The target is a bacterial polymerase nucleotidyl transferase domain-containing protein.

Target sequence: MDLEALRTRREAILSLCARHGAVRVRVFGSVARGEARGDSDLDLLVVFEEGRTLLDHARLKLALEGLLGVRVDVVSERGLAPRLREQVLREAIPL

Starting nanobody binder, numbered sequentially along the chain: QVQLVESGGGLVQAGGSLRLSCAASGYTSSINSIGWYRQAPGKERELVAGIVAVVDAPYYADSVKGRFTISRDNAKNTVYLQMNSLKPEDTAVYYCAAYTRRNLEPGYWGQGTQVTVSS

All structures here are computed, and every change in binding is a prediction rather than a measurement.

The first trial makes the substitution P58Y in CDR2 of the binder, where the proline rests against target R19. The predicted effect on affinity is strongly detrimental. No reliable pose emerges for the variant, so its contacts cannot be read. Tyrosine is much larger than proline and lacks its backbone constraint, and either difference could disturb the fit. The starting design remains the parent sequence, meaning the best so far and the basis of the next trial.

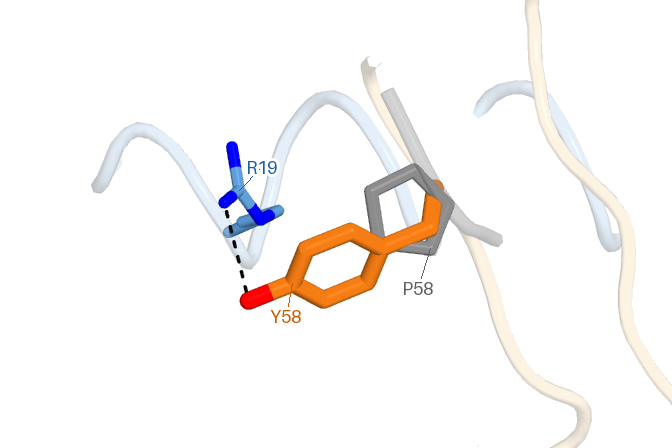
Binder substitution P58Y beside target R19, with the old side chain in gray, the new one in orange and the target in blue. Here and below, any dashes link polar atoms that lie close in one sampled model; the description keeps to bonds found in a majority of the models.

Y99F removes the hydroxyl from a CDR3 tyrosine that lies against target R9. There is reason to expect that this makes binding stronger. The phenylalanine keeps the contact, and binder L104 now also packs against R9. An aromatic ring is a good partner for arginine, and losing the hydroxyl may let the neighboring side chains settle more closely around it. Y99F is carried forward into the parent sequence.

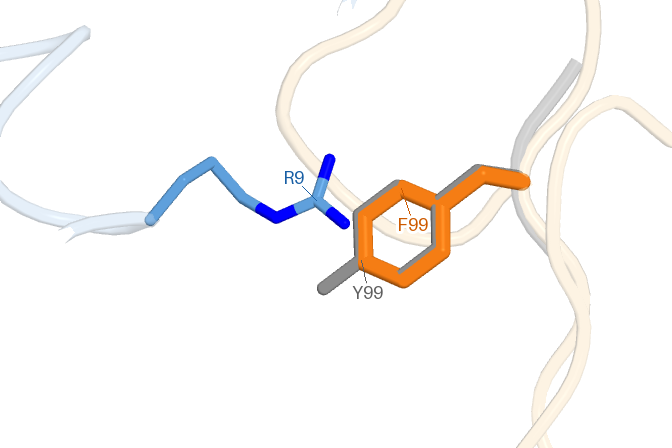
Binder substitution Y99F, shown with target R9.

N103G removes the side chain of a CDR3 asparagine that only grazes target R9. As modelled, the variant probably binds about as strongly as the parent sequence. The glycine lies at the fringe of target R9 and L68, and binder R102 gains a contact with target V70. The asparagine side chain appears to contribute little, and the substitution is not kept.

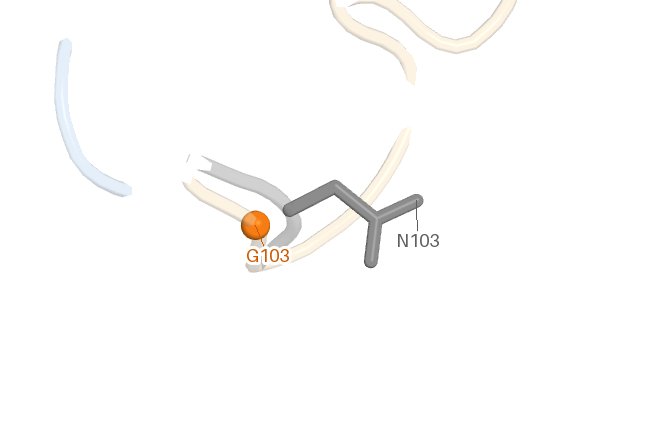
Binder substitution N103G, with no target residue near enough to be drawn.

R102Y replaces a CDR3 arginine that packs against target G69 and hydrogen-bonds to its backbone. With this substitution, the binder is predicted to hold the target far more loosely. The complex can no longer be modelled with confidence. A long, flexible arginine is well suited to reaching backbone carbonyls, and a rigid, uncharged ring probably cannot do the same job. R102 stays.

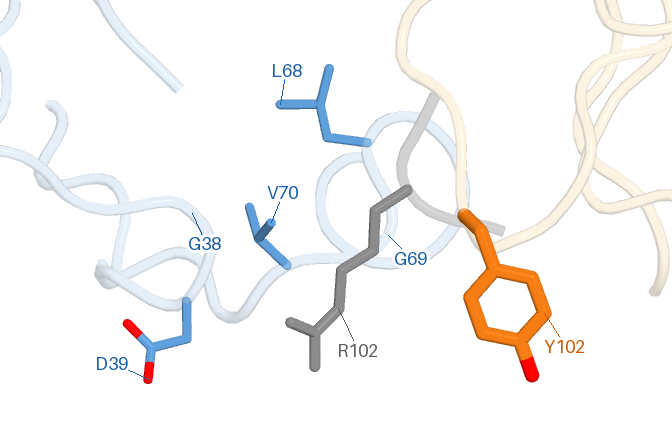
Binder substitution R102Y, laid onto the parent pose near target G38, D39, L68, G69 and V70.

In CDR2, A57E puts a longer, acidic side chain in place of an alanine that just brushes target L16 and A63. This variant is expected to bind more tightly than the parent sequence. The glutamate forms a salt bridge with target R19 and both hydrogen-bonds to and packs against target H20. Binder V55 also gains a contact with target L62. The likely explanation is that the carboxylate reaches complementary partners that alanine leaves unused. The parent sequence now carries both Y99F and A57E.

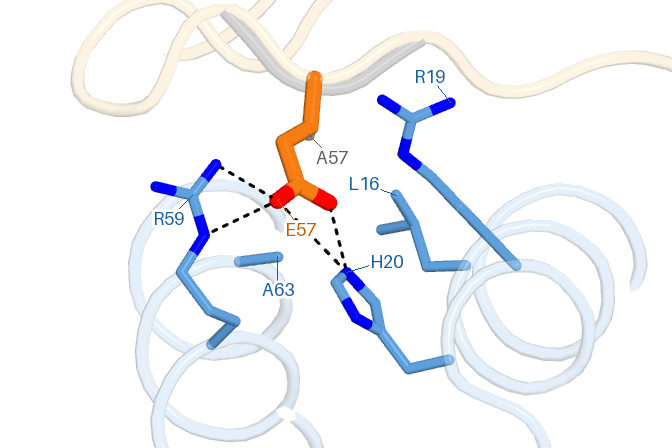
Binder substitution A57E among target L16, R19, H20, R59 and A63.

E105P changes a CDR3 glutamate that has no lasting contact with the target. The computed effect on affinity is detrimental. The proline makes no lasting contact either, although binder S33 gains a hydrogen bond to target R9. These contacts do not explain the loss. Proline may restrict the loop next to L104, or the negative charge may have been useful at a distance. The parent sequence keeps E105.

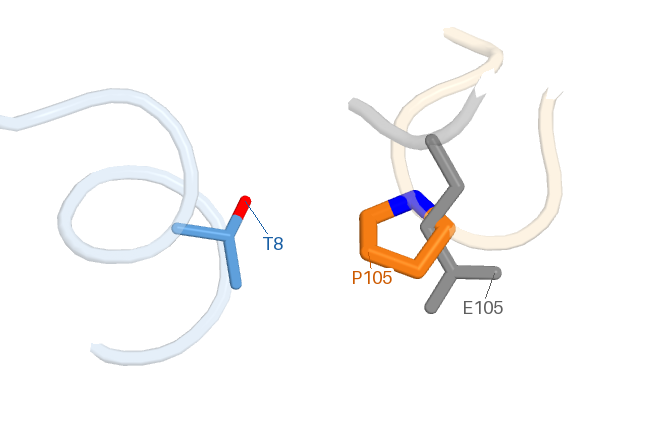
Binder substitution E105P, shown with target T8.

S33D introduces a negative charge in CDR1, at a serine that lightly touches target R9 and L67. There is reason to expect much weaker binding. The variant has no dependable pose. Although a nearby arginine might seem to invite an acid, this site also borders a leucine, and it may offer too little room or water for a carboxylate. The substitution is discarded.

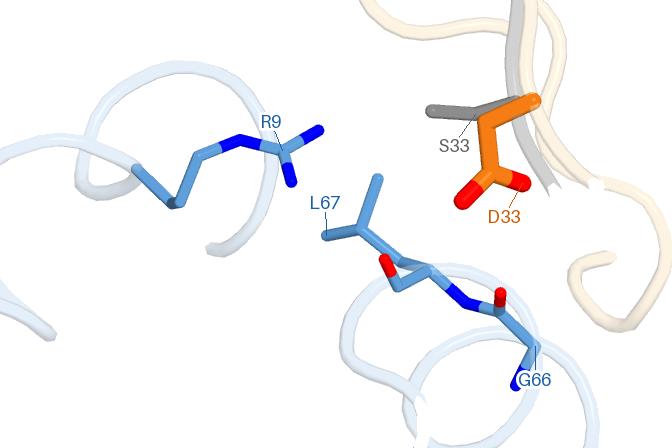
Binder substitution S33D, laid onto the parent pose beside target R9, G66 and L67.

F99I exchanges the CDR3 ring that packs against target R9 for a branched aliphatic side chain. The variant is predicted to bind far less strongly. Isoleucine only skims R9. New contacts elsewhere do not compensate: binder E57 meets target A63, while binder L104 meets target L68 and makes a backbone hydrogen bond with R9. Hydrophobicity alone thus seems insufficient at position 99, where both tyrosine and phenylalanine offer the arginine a broad, flat face. F99 is retained.

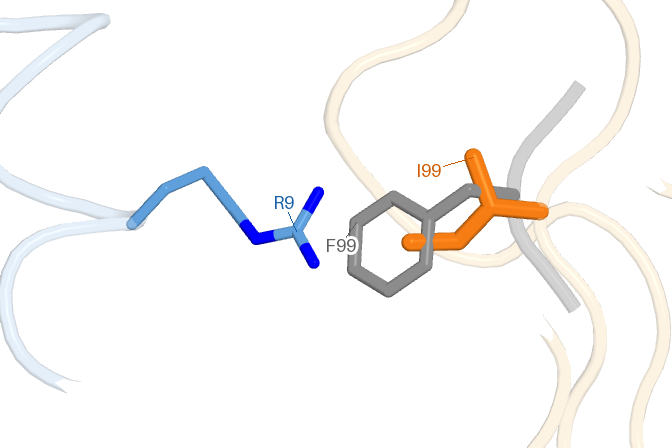
Binder substitution F99I, shown with target R9.

Y59H alters a CDR2 tyrosine that, in the parent sequence, packs against target A12, L16 and L67 and hydrogen-bonds to target R9. The prediction for this binder is a much looser hold on the target. No convincing arrangement of the complex is found. Histidine is aromatic but smaller and more polar, so it plausibly covers the hydrophobic patch poorly and falls short of R9. The tyrosine remains.

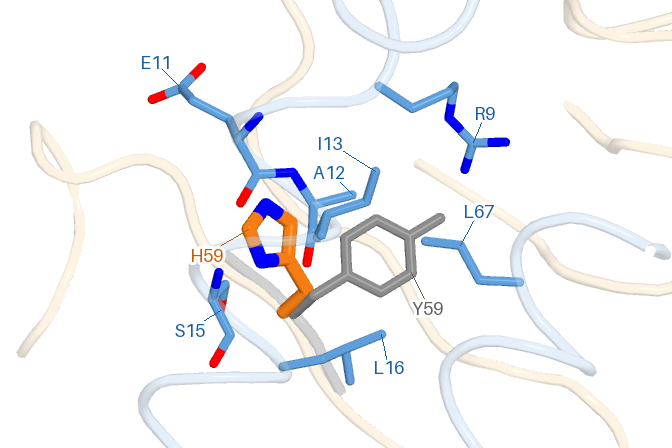
Binder substitution Y59H, laid onto the parent pose among target residues including R9, A12, L16 and L67.

S30G removes the side chain of a CDR1 serine that makes no consistent contact with the target. This variant is predicted to bind about as tightly as the parent sequence. The glycine likewise stays clear of the target, which suggests that the loop tolerates the extra flexibility and gains nothing from it. The parent sequence is unchanged.

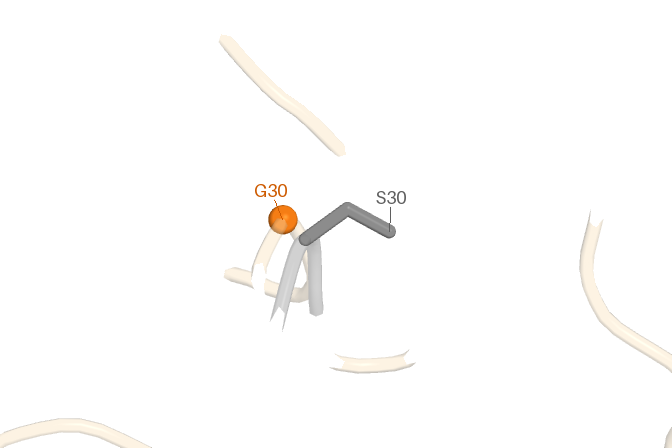
Binder substitution S30G, with no target residue within drawing range.

Y59I places an aliphatic residue at the CDR2 position where tyrosine covers target A12, L16 and L67 and hydrogen-bonds to R9. The expected effect on affinity is severely detrimental. The variant cannot be placed reliably on the target. Isoleucine is hydrophobic but shorter, with neither a ring nor a hydroxyl. Taken with Y59H, this suggests that the site needs the combined reach, nonpolar surface and polar tip of tyrosine, though the trials do not separate these features. Y59 is kept.

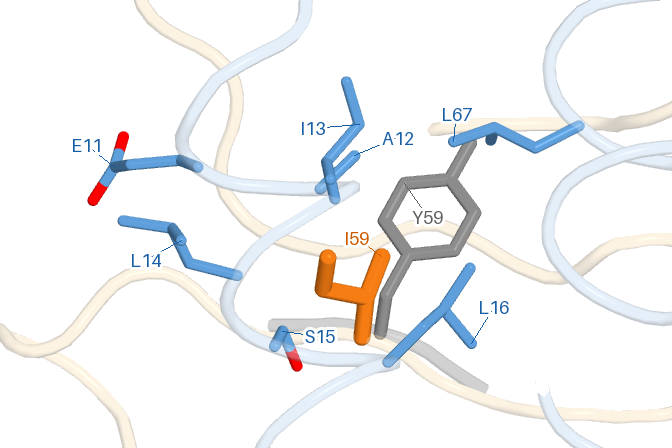
Binder substitution Y59I, laid onto the parent pose among target residues including A12, S15, L16 and L67.

R101S shortens and neutralizes a CDR3 arginine that makes only glancing contact with target G69. There is reason to expect that it weakens binding. The serine has no steady contact with the target. So slight a lost contact is an incomplete explanation, and the arginine may also support the loop or contribute through its charge. R101 stays in the parent sequence.

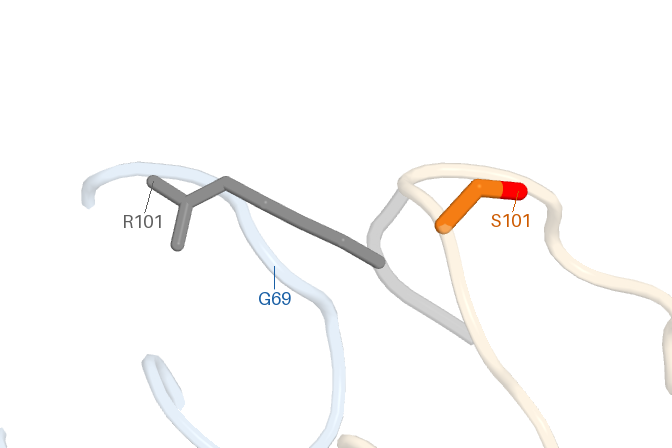
Binder substitution R101S, shown with target G69.

V55F enlarges a CDR2 valine that sits against the target's helical residues L62 and A63. The variant is predicted to bind less strongly. The phenylalanine contacts target R59 and L62 but no longer A63. Binder E57 picks up A63, while binder V52 loses its contact with target L16. The bulkier ring appears to shift the loop away from a fit that suits the compact valine, and it is not adopted.

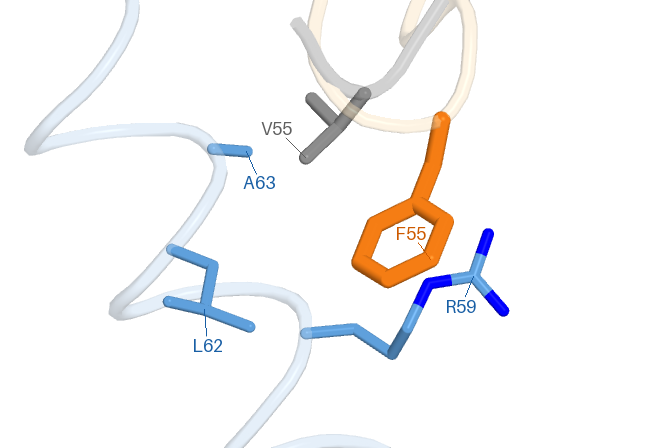
Binder substitution V55F beside target R59, L62 and A63.

P58T gives a small polar side chain to the CDR2 position where proline packs against target R19. This binder is modelled as holding the target far more loosely. The threonine hydrogen-bonds to R19, including through a backbone interaction, and binder E57 gains a contact with target A63. However, binder V52 loses target L16, and binder V55 loses target L62. Since both tyrosine and threonine fare badly here, proline probably holds CDR2 in the shape needed for its hydrophobic contacts, a role that added hydrogen bonds do not replace. P58 remains.

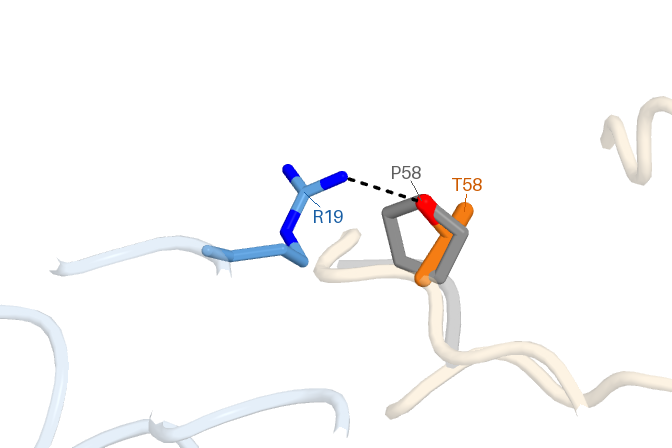
Binder substitution P58T, shown with target R19.

F99D replaces the CDR3 phenylalanine lying against target R9 with a short acidic residue. This variant is expected to bind much less tightly than the parent sequence. It yields no trustworthy pose. Aspartate could in principle pair with the arginine, but it gives up the ring and brings a charge close to target L67. As with isoleucine, the result points to a need for aromatic packing, and F99 stays.

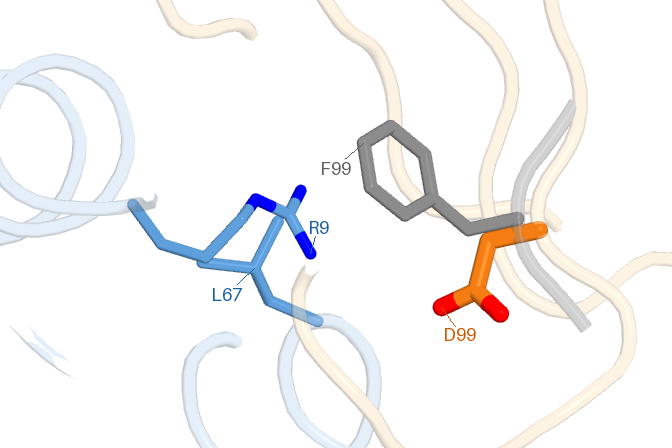
Binder substitution F99D, laid onto the parent pose near target R9 and L67.

S33V puts a branched, nonpolar residue in CDR1, where serine lies at the edge of target R9 and L67. The predicted effect on affinity is strongly detrimental. The position of the binder on the target becomes uncertain. Both aspartate and valine are larger than serine and lack its hydroxyl, so a tight space or a need for that group could account for both results. The serine is retained.

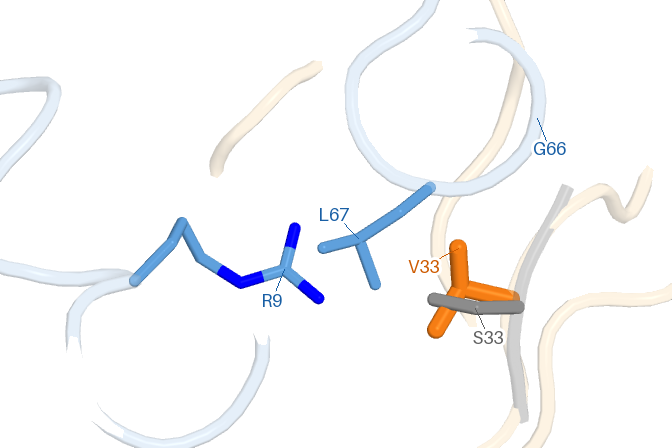
Binder substitution S33V, laid onto the parent pose beside target R9, G66 and L67.

The best design overall carries A57E and Y99F. It has a confidently modelled interface and is predicted to bind far more strongly than the starting nanobody.

Final sequence: QVQLVESGGGLVQAGGSLRLSCAASGYTSSINSIGWYRQAPGKERELVAGIVAVVDEPYYADSVKGRFTISRDNAKNTVYLQMNSLKPEDTAVYYCAAFTRRNLEPGYWGQGTQVTVSS

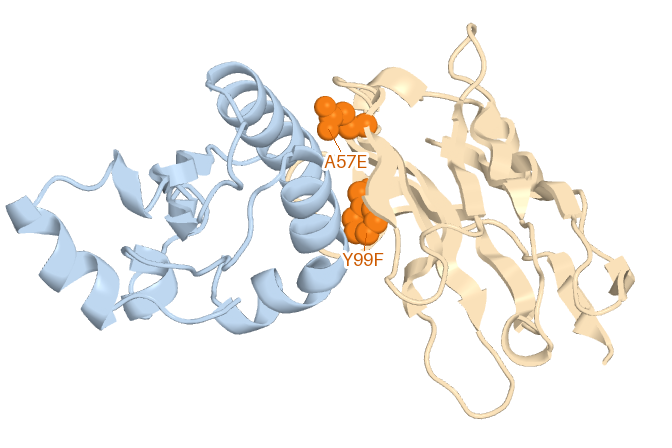
The final complex, with the target in pale blue, the binder in pale orange and the substituted side chains E57 and F99 as orange spheres.

The predictions favor a binder that fits closely against this largely helical surface, with CDR2 carrying much of the interface. Binder Y59 covers target A12, L16 and L67 and reaches R9, while the compact V52 and V55 meet target L16, L62, A63, G66 and L67. An acid at binder position 57 complements target R19 and H20, with proline preferred beside it. The framework adds L47 against target E11 and A12, and backbone hydrogen bonds involving Y60 and D62, although none of these positions is varied here.

In CDR3, the predictions favor an aromatic ring at position 99 against target R9, preferably phenylalanine, with binder L104 lying against target M1, A5 and R9. They also favor arginine at 102, which in the final model packs against target G69 and hydrogen-bonds to the backbone of target G38.

The changes they disfavor are extra bulk at binder positions 33 and 55, smaller residues at 59 and 99, and replacement of P58 or R102. Placing an acid near a target arginine is no guarantee of gain, since it is predicted to help at 57 but to harm at 33 and 99. Sparse contact is no guarantee of freedom either: S30 and N103 tolerate glycine in the models, whereas S33, R101 and E105 are better kept.